# Tuning a minibinder against an IclR-type helix-turn-helix protein

The target is an HTH iclR-type domain-containing protein from Streptosporangiaceae, possibly just one domain of it.

Target sequence: MARRSGRLLDVQEMSAPEMIVYEAVAALGMEGRPATVCAVARMTGLPEPVVGHGLDGLVAGGRVRRAGGGYVLGPHDWGLER

Starting binder: SRKYIIHFLNGLYNRLVKLRDAGKFREFNEEKLREFDRLIDEADRAESEEEFRRLAPEAHEVYREIMKNVR

Predicted complex (target, then binder):
């Protein structure tokens, strides 16, 4: 079972802001905290418009999903998104 | 959920390998990479939510320590 495969489709270049935002959503999820635009902005130091734009891109790519009043990690199929 | 967090951490492991192989680190500690790998495995095998919530952030912190040396 190849948990950490040498195929890196999901680590193909993501913009730096998108990666920072993605990491913050994951960190908030690990803590059981809601990942809102405000919380992500506070955690990352990025302006809310930049966070919002990053989240939109991550949602479009399936790495993040909207849930309740915030965001959660989506399927982490580091290849095809569903 | 724990499954998605583990997949995220595995993605970070692959990112470190890619960056190392591309020569993007000023200095790269192979022992720290192995520590990250072990912590991911321990988090994946965690028997309780409490244990998982301790281990997954610890793994993430080791990743951040490694990333301090990226160019």
């Amino acid at each position: 079972m190849a948990r950490r495969s040498g195929r890196l489709l999901d680590v193909q270049e993501m913009s730096a802001p998108e990666m920072i935002v993605y990491e913050a959503v994951a960190a908030l999820g690990m803590e059981g905290r809601p990942a809102t635009v405000c919380a992500v902005a506070r955690m990352t130091g990025l302006p809310e418009p930049v966070v919002g734009h990053g989240l939109d891109g991550l949602v479009a790519g399936g790495r993040v999903r909207r849930a309740g009043g915030g965001y959660v990690l989506g399927p982490h199929d580091w290849g095809l998104e569903r | 959920s724990r499954k998605y967090i583990i997949h995220f951490l595995n993605g970070l492991y692959n990112r470190l390998v890619k960056l190392r192989d591309a020569g993007k680190f000023r200095e790269f500690n192979e022992e720290k990479l192995r520590e990250f790998d072990r912590l991911i495995d321990e988090a994946d095998r965690a028997e309780s939510e409490e244990e998982f919530r301790r281990l997954a952030p610890e793994a993430h912190e080791v990743y951040r320590e490694i990333m301090k040396n990226v160019r």

The structures and binding changes described here all come from computational prediction, and none has been measured.

## L12W/Y13F

What does L12W/Y13F do in the binder's first helix? Predicted affinity falls sharply. L12 only grazes target M19 and Y13 rests against target R4, but the mutant has no reliable pose. Bulky tryptophan may not fit, though the two mutations cannot be separated. The starting design remains the incumbent, the best so far.

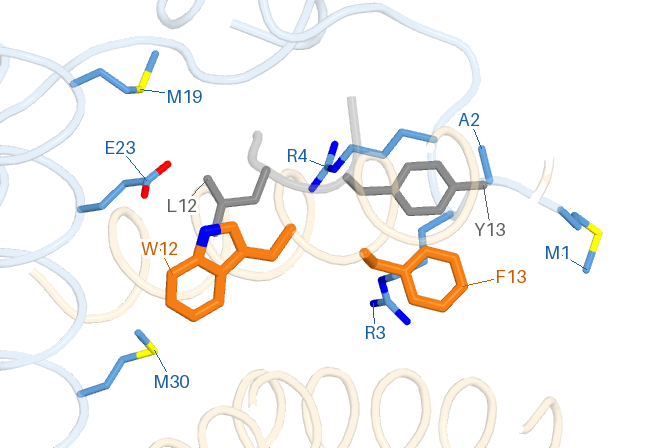
L12W/Y13F near target R4 and M19, with old side chains gray, new ones orange and target residues blue. Only one of the repeated predictions is pictured each time, with dashes for its possible hydrogen bonds; the discussion ignores those that don't recur across predictions.

## R15H/Y63F

How does R15H/Y63F fare? It ranks far worse, with no dependable placement on the target. In the incumbent, R15 lies against target M19, while Y63 on helix 3 brushes target M19 and E23. Losing arginine's reach or tyrosine's hydroxyl could be responsible.

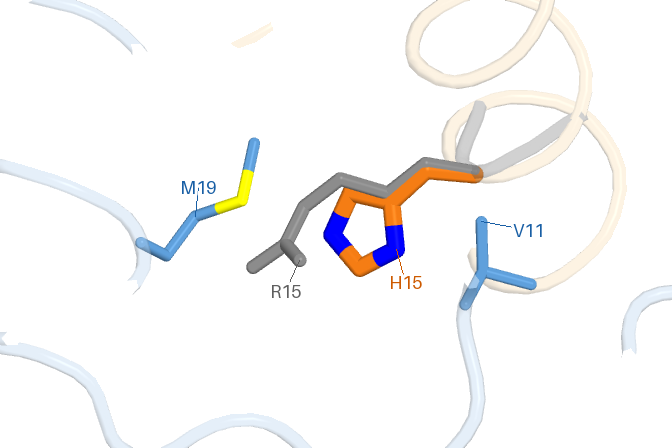
R15H, laid onto the incumbent's pose, beside target V11 and M19.

## H7N/K18R

What comes of H7N/K18R, both on helix 1? Predicted affinity rises, making this the incumbent. H7 packed against target H76, whereas N7 only skims H76 and W78. K18 had no steady partner, but R18 reaches target Q12, and binder I5 gains contact with target L73. Arginine's broad end group may extend the interface, although either mutation could account for the gain.

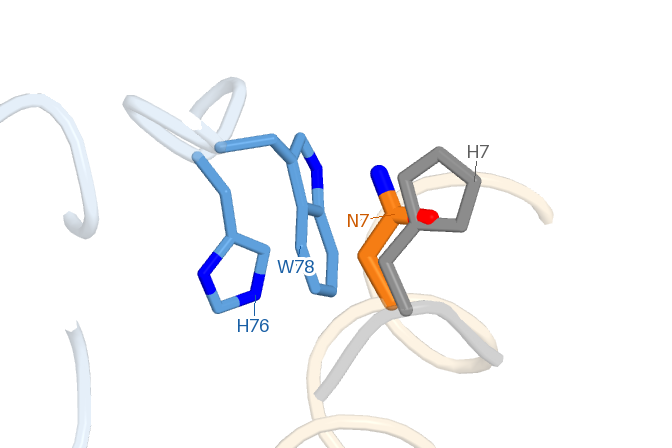
H7N beside target H76 and W78.

## N14D/D37E

Does N14D/D37E change the picture? It is predicted to bind more weakly. D14 sits closer against target L8 than N14 did. On helix 2, however, D37 formed salt bridges with target R3 and R4, and E37 holds neither despite keeping the charge. The longer side chain may be misaligned, or D14 may carry its own cost.

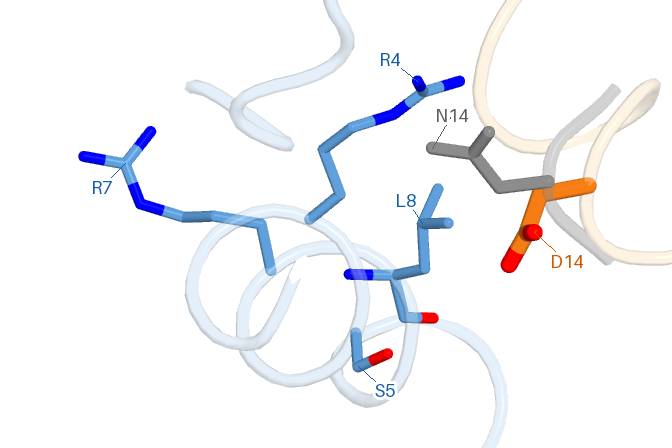
N14D with target R4, R7 and L8.

## L9I

Does a swap between isomers, L9I, matter? Computed binding goes down. Both side chains touch target M30, but binder D37 loses its salt bridge to target R4. Isoleucine branches closer to the backbone and suits helices less well, which may subtly alter how helix 1 sits.

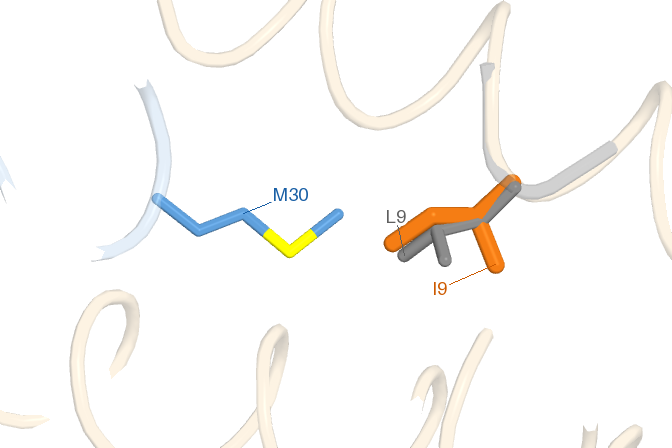
L9I next to target M30.

## N7K/F8L

What happens with N7K/F8L? Predicted affinity falls steeply, and the pose shifts. F8 spanned target Y22, E23, A26 and M30; L8 keeps only the last two and, like K7, meets target L73. Other contacts form, but binder R15 leaves target M19 and binder P57 leaves target M30. The aromatic ring plausibly seats the binder on this target helix, though K7 may contribute to the shift.

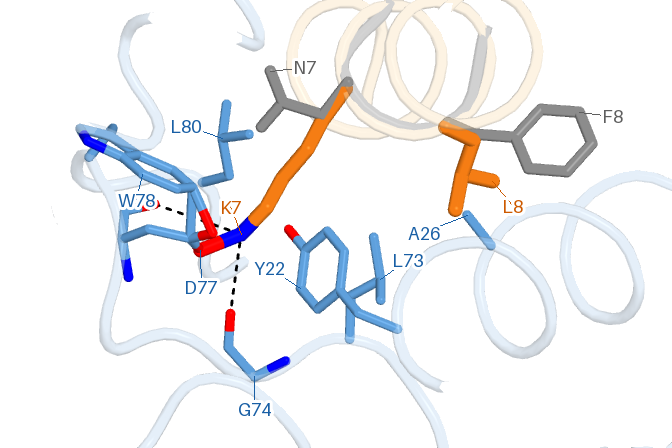
N7K/F8L near target Y22, A26 and L73, with the old binder laid onto the new pose.

## D41Q

What if D41Q removes a charge from helix 2? The mutation is predicted to be harmless, ranking about level, and the incumbent stays. A salt bridge to target R3 disappears, while binder N7 gains a hydrogen bond to the backbone of target H76. Either these offset each other or the bridge is worth little.

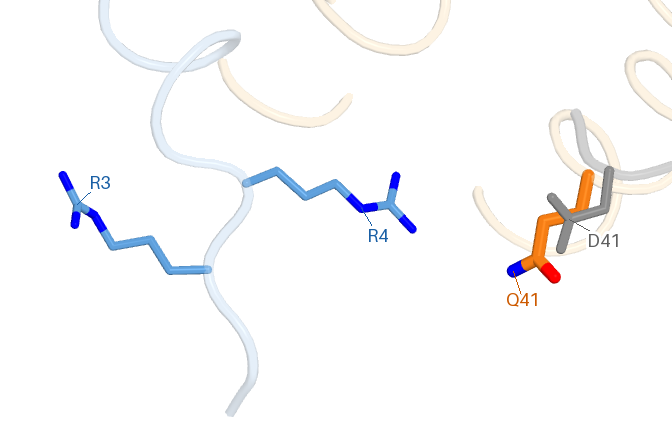
D41Q with target R3 and R4.

## I5R

How does I5R play out on helix 1? It is predicted to be very harmful, and no convincing pose emerges. I5 nestles against target M30 and L73, and that hydrophobic pair probably makes a poor home for a long, charged side chain.

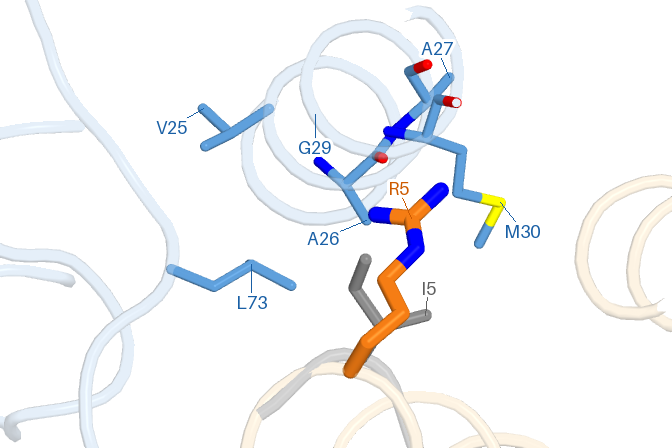
I5R, laid onto the incumbent's pose, near target A26, M30 and L73.

## Y4W/N7G

Where does Y4W/N7G land? It ranks worse than the incumbent. Y4 covered target L73, G74 and P75, but the larger tryptophan loses L73. G7 makes a backbone hydrogen bond to target W78, yet glycine's flexibility tends to destabilize helices. Either effect could explain the decline.

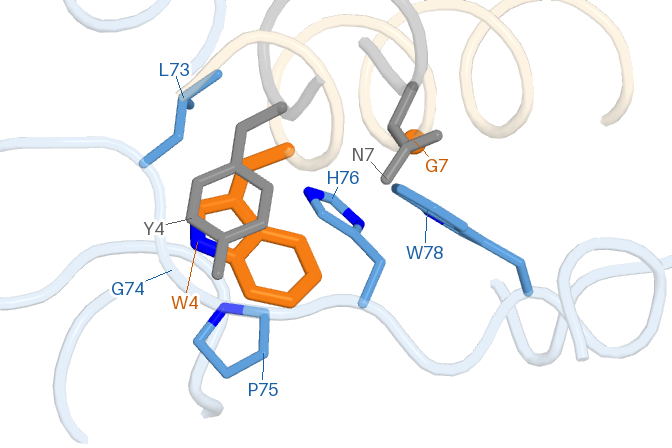
Y4W/N7G alongside target L73, G74, P75 and W78.

## D37S/P57K

What is the effect of D37S/P57K, on helices 2 and 3? This design is predicted to bind more tightly and becomes the incumbent. S37 trades the salt bridges with target R3 and R4 for hydrogen bonds to target R82, which binder N10 and Y13 now also contact. K57 keeps proline's contact with target M30 and adds a salt bridge to target E31. Replacing proline may also steady helix 3, but neither mutation can be credited alone.

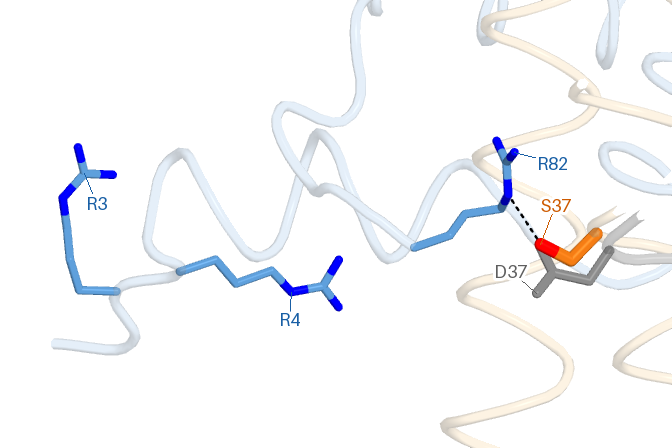
D37S with target R3, R4 and R82.

## I40V/Y63H

How does I40V/Y63H compare? Computed binding goes down a long way. The shorter V40 nearly loses touch with target R82, and H63 retains only a glancing contact with target E23. Binder R53 moves from target M30 to the backbone of target G29. These modest changes do not readily explain so large a drop.

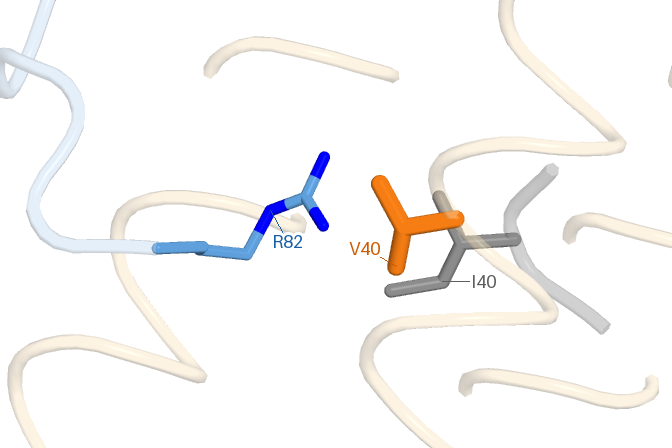
I40V beside target R82.

## Y13D

What does an acid do on helix 1, in Y13D? Predicted affinity falls. Y13 lay against target R82, and aspartate finds no steady partner despite its complementary charge. A hydrogen bond from binder S37 to R82 also goes, as does packing by binder I40 on R82 and binder N14 on target L80. The ring seems to help organize the target's tail.

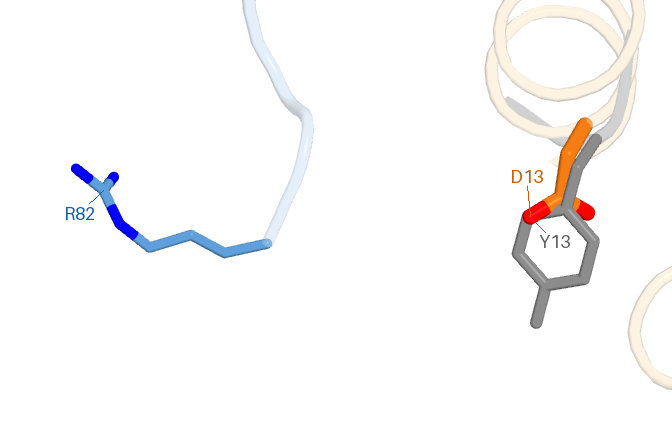
Y13D near target R82.

## I5V/N7S

What follows from trimming two side chains with I5V/N7S? The design is predicted to bind more weakly. V5 still touches target M30 and L73, and S7 keeps the hydrogen bond to target H76's backbone. Elsewhere, binder F8 and K57 both slip off target M30, suggesting that the smaller residues loosen their neighbors' fit.

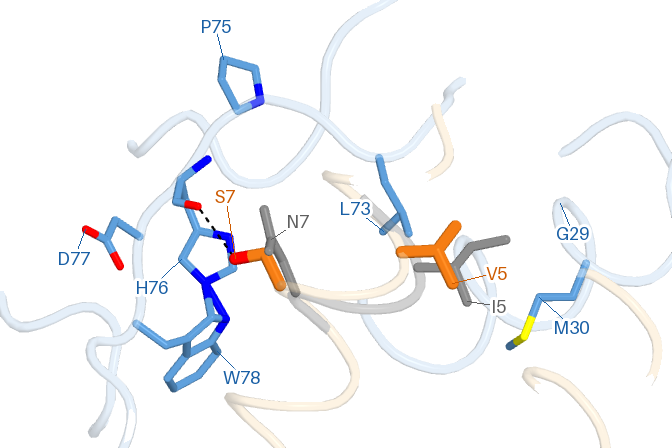
I5V/N7S with target M30, L73 and H76.

## Y4D

How does the binder respond to Y4D, near the start of helix 1? Computed binding goes up, and this design takes over as incumbent. Tyrosine packed against target L73, G74 and P75, which aspartate hardly reaches, so the contacts do not explain the gain. One possibility is that a negative charge stabilizes the helix's N-terminal end.

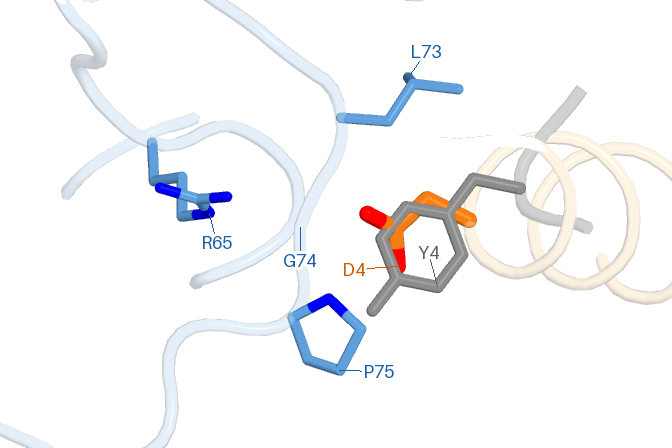
Y4D near target R65, L73, G74 and P75.

## F8L/R53Y

What about F8L/R53Y? It ranks far worse and has no trustworthy pose. In the incumbent, F8 bridges target Y22, E23, A26, M30 and L73, while R53 on helix 3 leans on target M30. Both designs containing F8L fare badly, which points to the ring without isolating it.

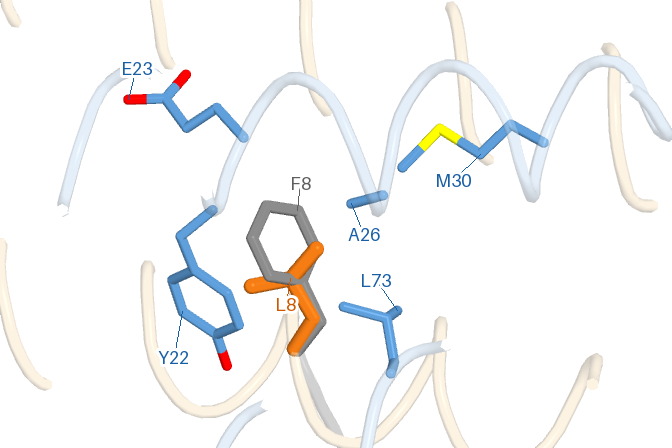
F8L, laid onto the incumbent's pose, among target Y22, E23, A26, M30 and L73.

## D4E/H60I

Which way does D4E/H60I move the prediction? Predicted affinity falls heavily. E4 gains packing against target L73 and G74. On helix 3, I60 keeps target M30 but cannot replace histidine's hydrogen bond to target E23. Binder R64 also loses its salt bridge to E23, and binder F8 loses M30. Stripping E23 of its polar partners is a plausible cause, though E4 may share the blame.

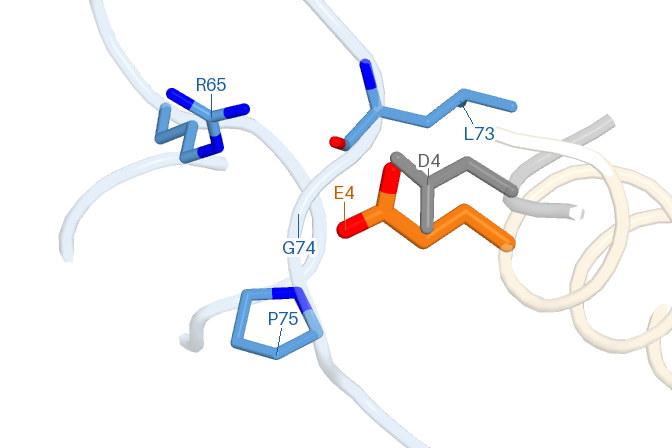
D4E beside target R65, L73, G74 and P75.

## L33F/H60F

What do two phenylalanines bring in L33F/H60F? The pair is predicted to be harmful. Position 33 on helix 2 has no steady target contact before or after. F60 still lies against target E23 and M30 but lacks the hydrogen bond. The drop is milder than with D4E/H60I, perhaps because a ring preserves more packing, although the accompanying mutations differ.

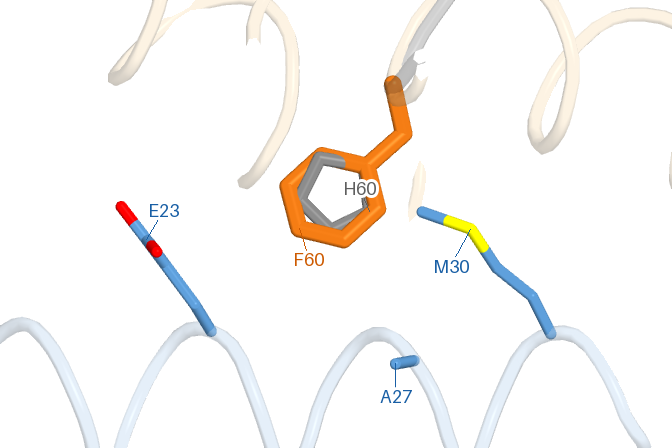
H60F near target E23, A27 and M30, with the old binder laid onto the new pose.

## The design with Y4D/H7N/K18R/D37S/P57K

The best design overall carries these five mutations. It ranks far better than the start, and its interface is predicted with confidence.

Final binder: SRKDIINFLNGLYNRLVRLRDAGKFREFNEEKLREFSRLIDEADRAESEEEFRRLAKEAHEVYREIMKNVR

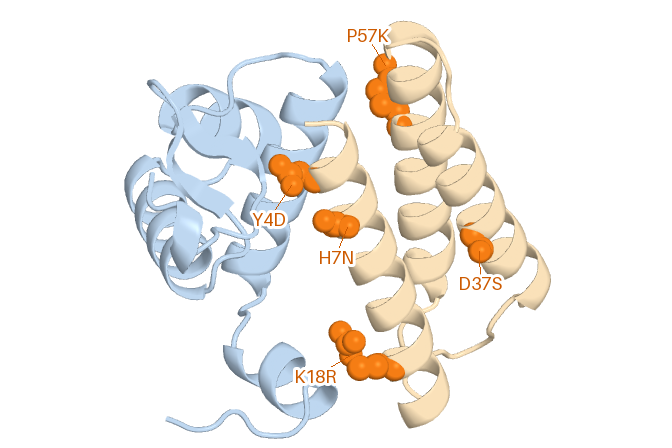
The final complex, with the target pale blue, the binder pale orange and side chains that differ from the start as orange spheres.

## What this target wants from a binder

The predictions favor a binder whose first and third helices gather around target M30. Helix 1 supplies hydrophobic I5 and aromatic F8, which also covers target Y22, E23, A26 and L73. Helix 3 adds packing from R53, A56, K57 and H60. Target E23 appears to want polar partners: a hydrogen-bonding ring at binder position 60 and a positive charge at 64. Farther along, binder R15 rests on target M19 and binder R18 forms a salt bridge with target D10.

At the edges, the predictions favor small polar residues: binder D4, N7 and S37, the last two adopted only alongside other mutations. Contacts with the target's tails seem less dependable, and none features in the final interface.

The modelled results argue against arginine at binder position 5, isoleucine at 9 and aspartate at 13. Less directly, the paired mutations warn against losing the F8 ring or the H60 hydrogen bond, adding bulk at 12, or replacing R15 or Y63.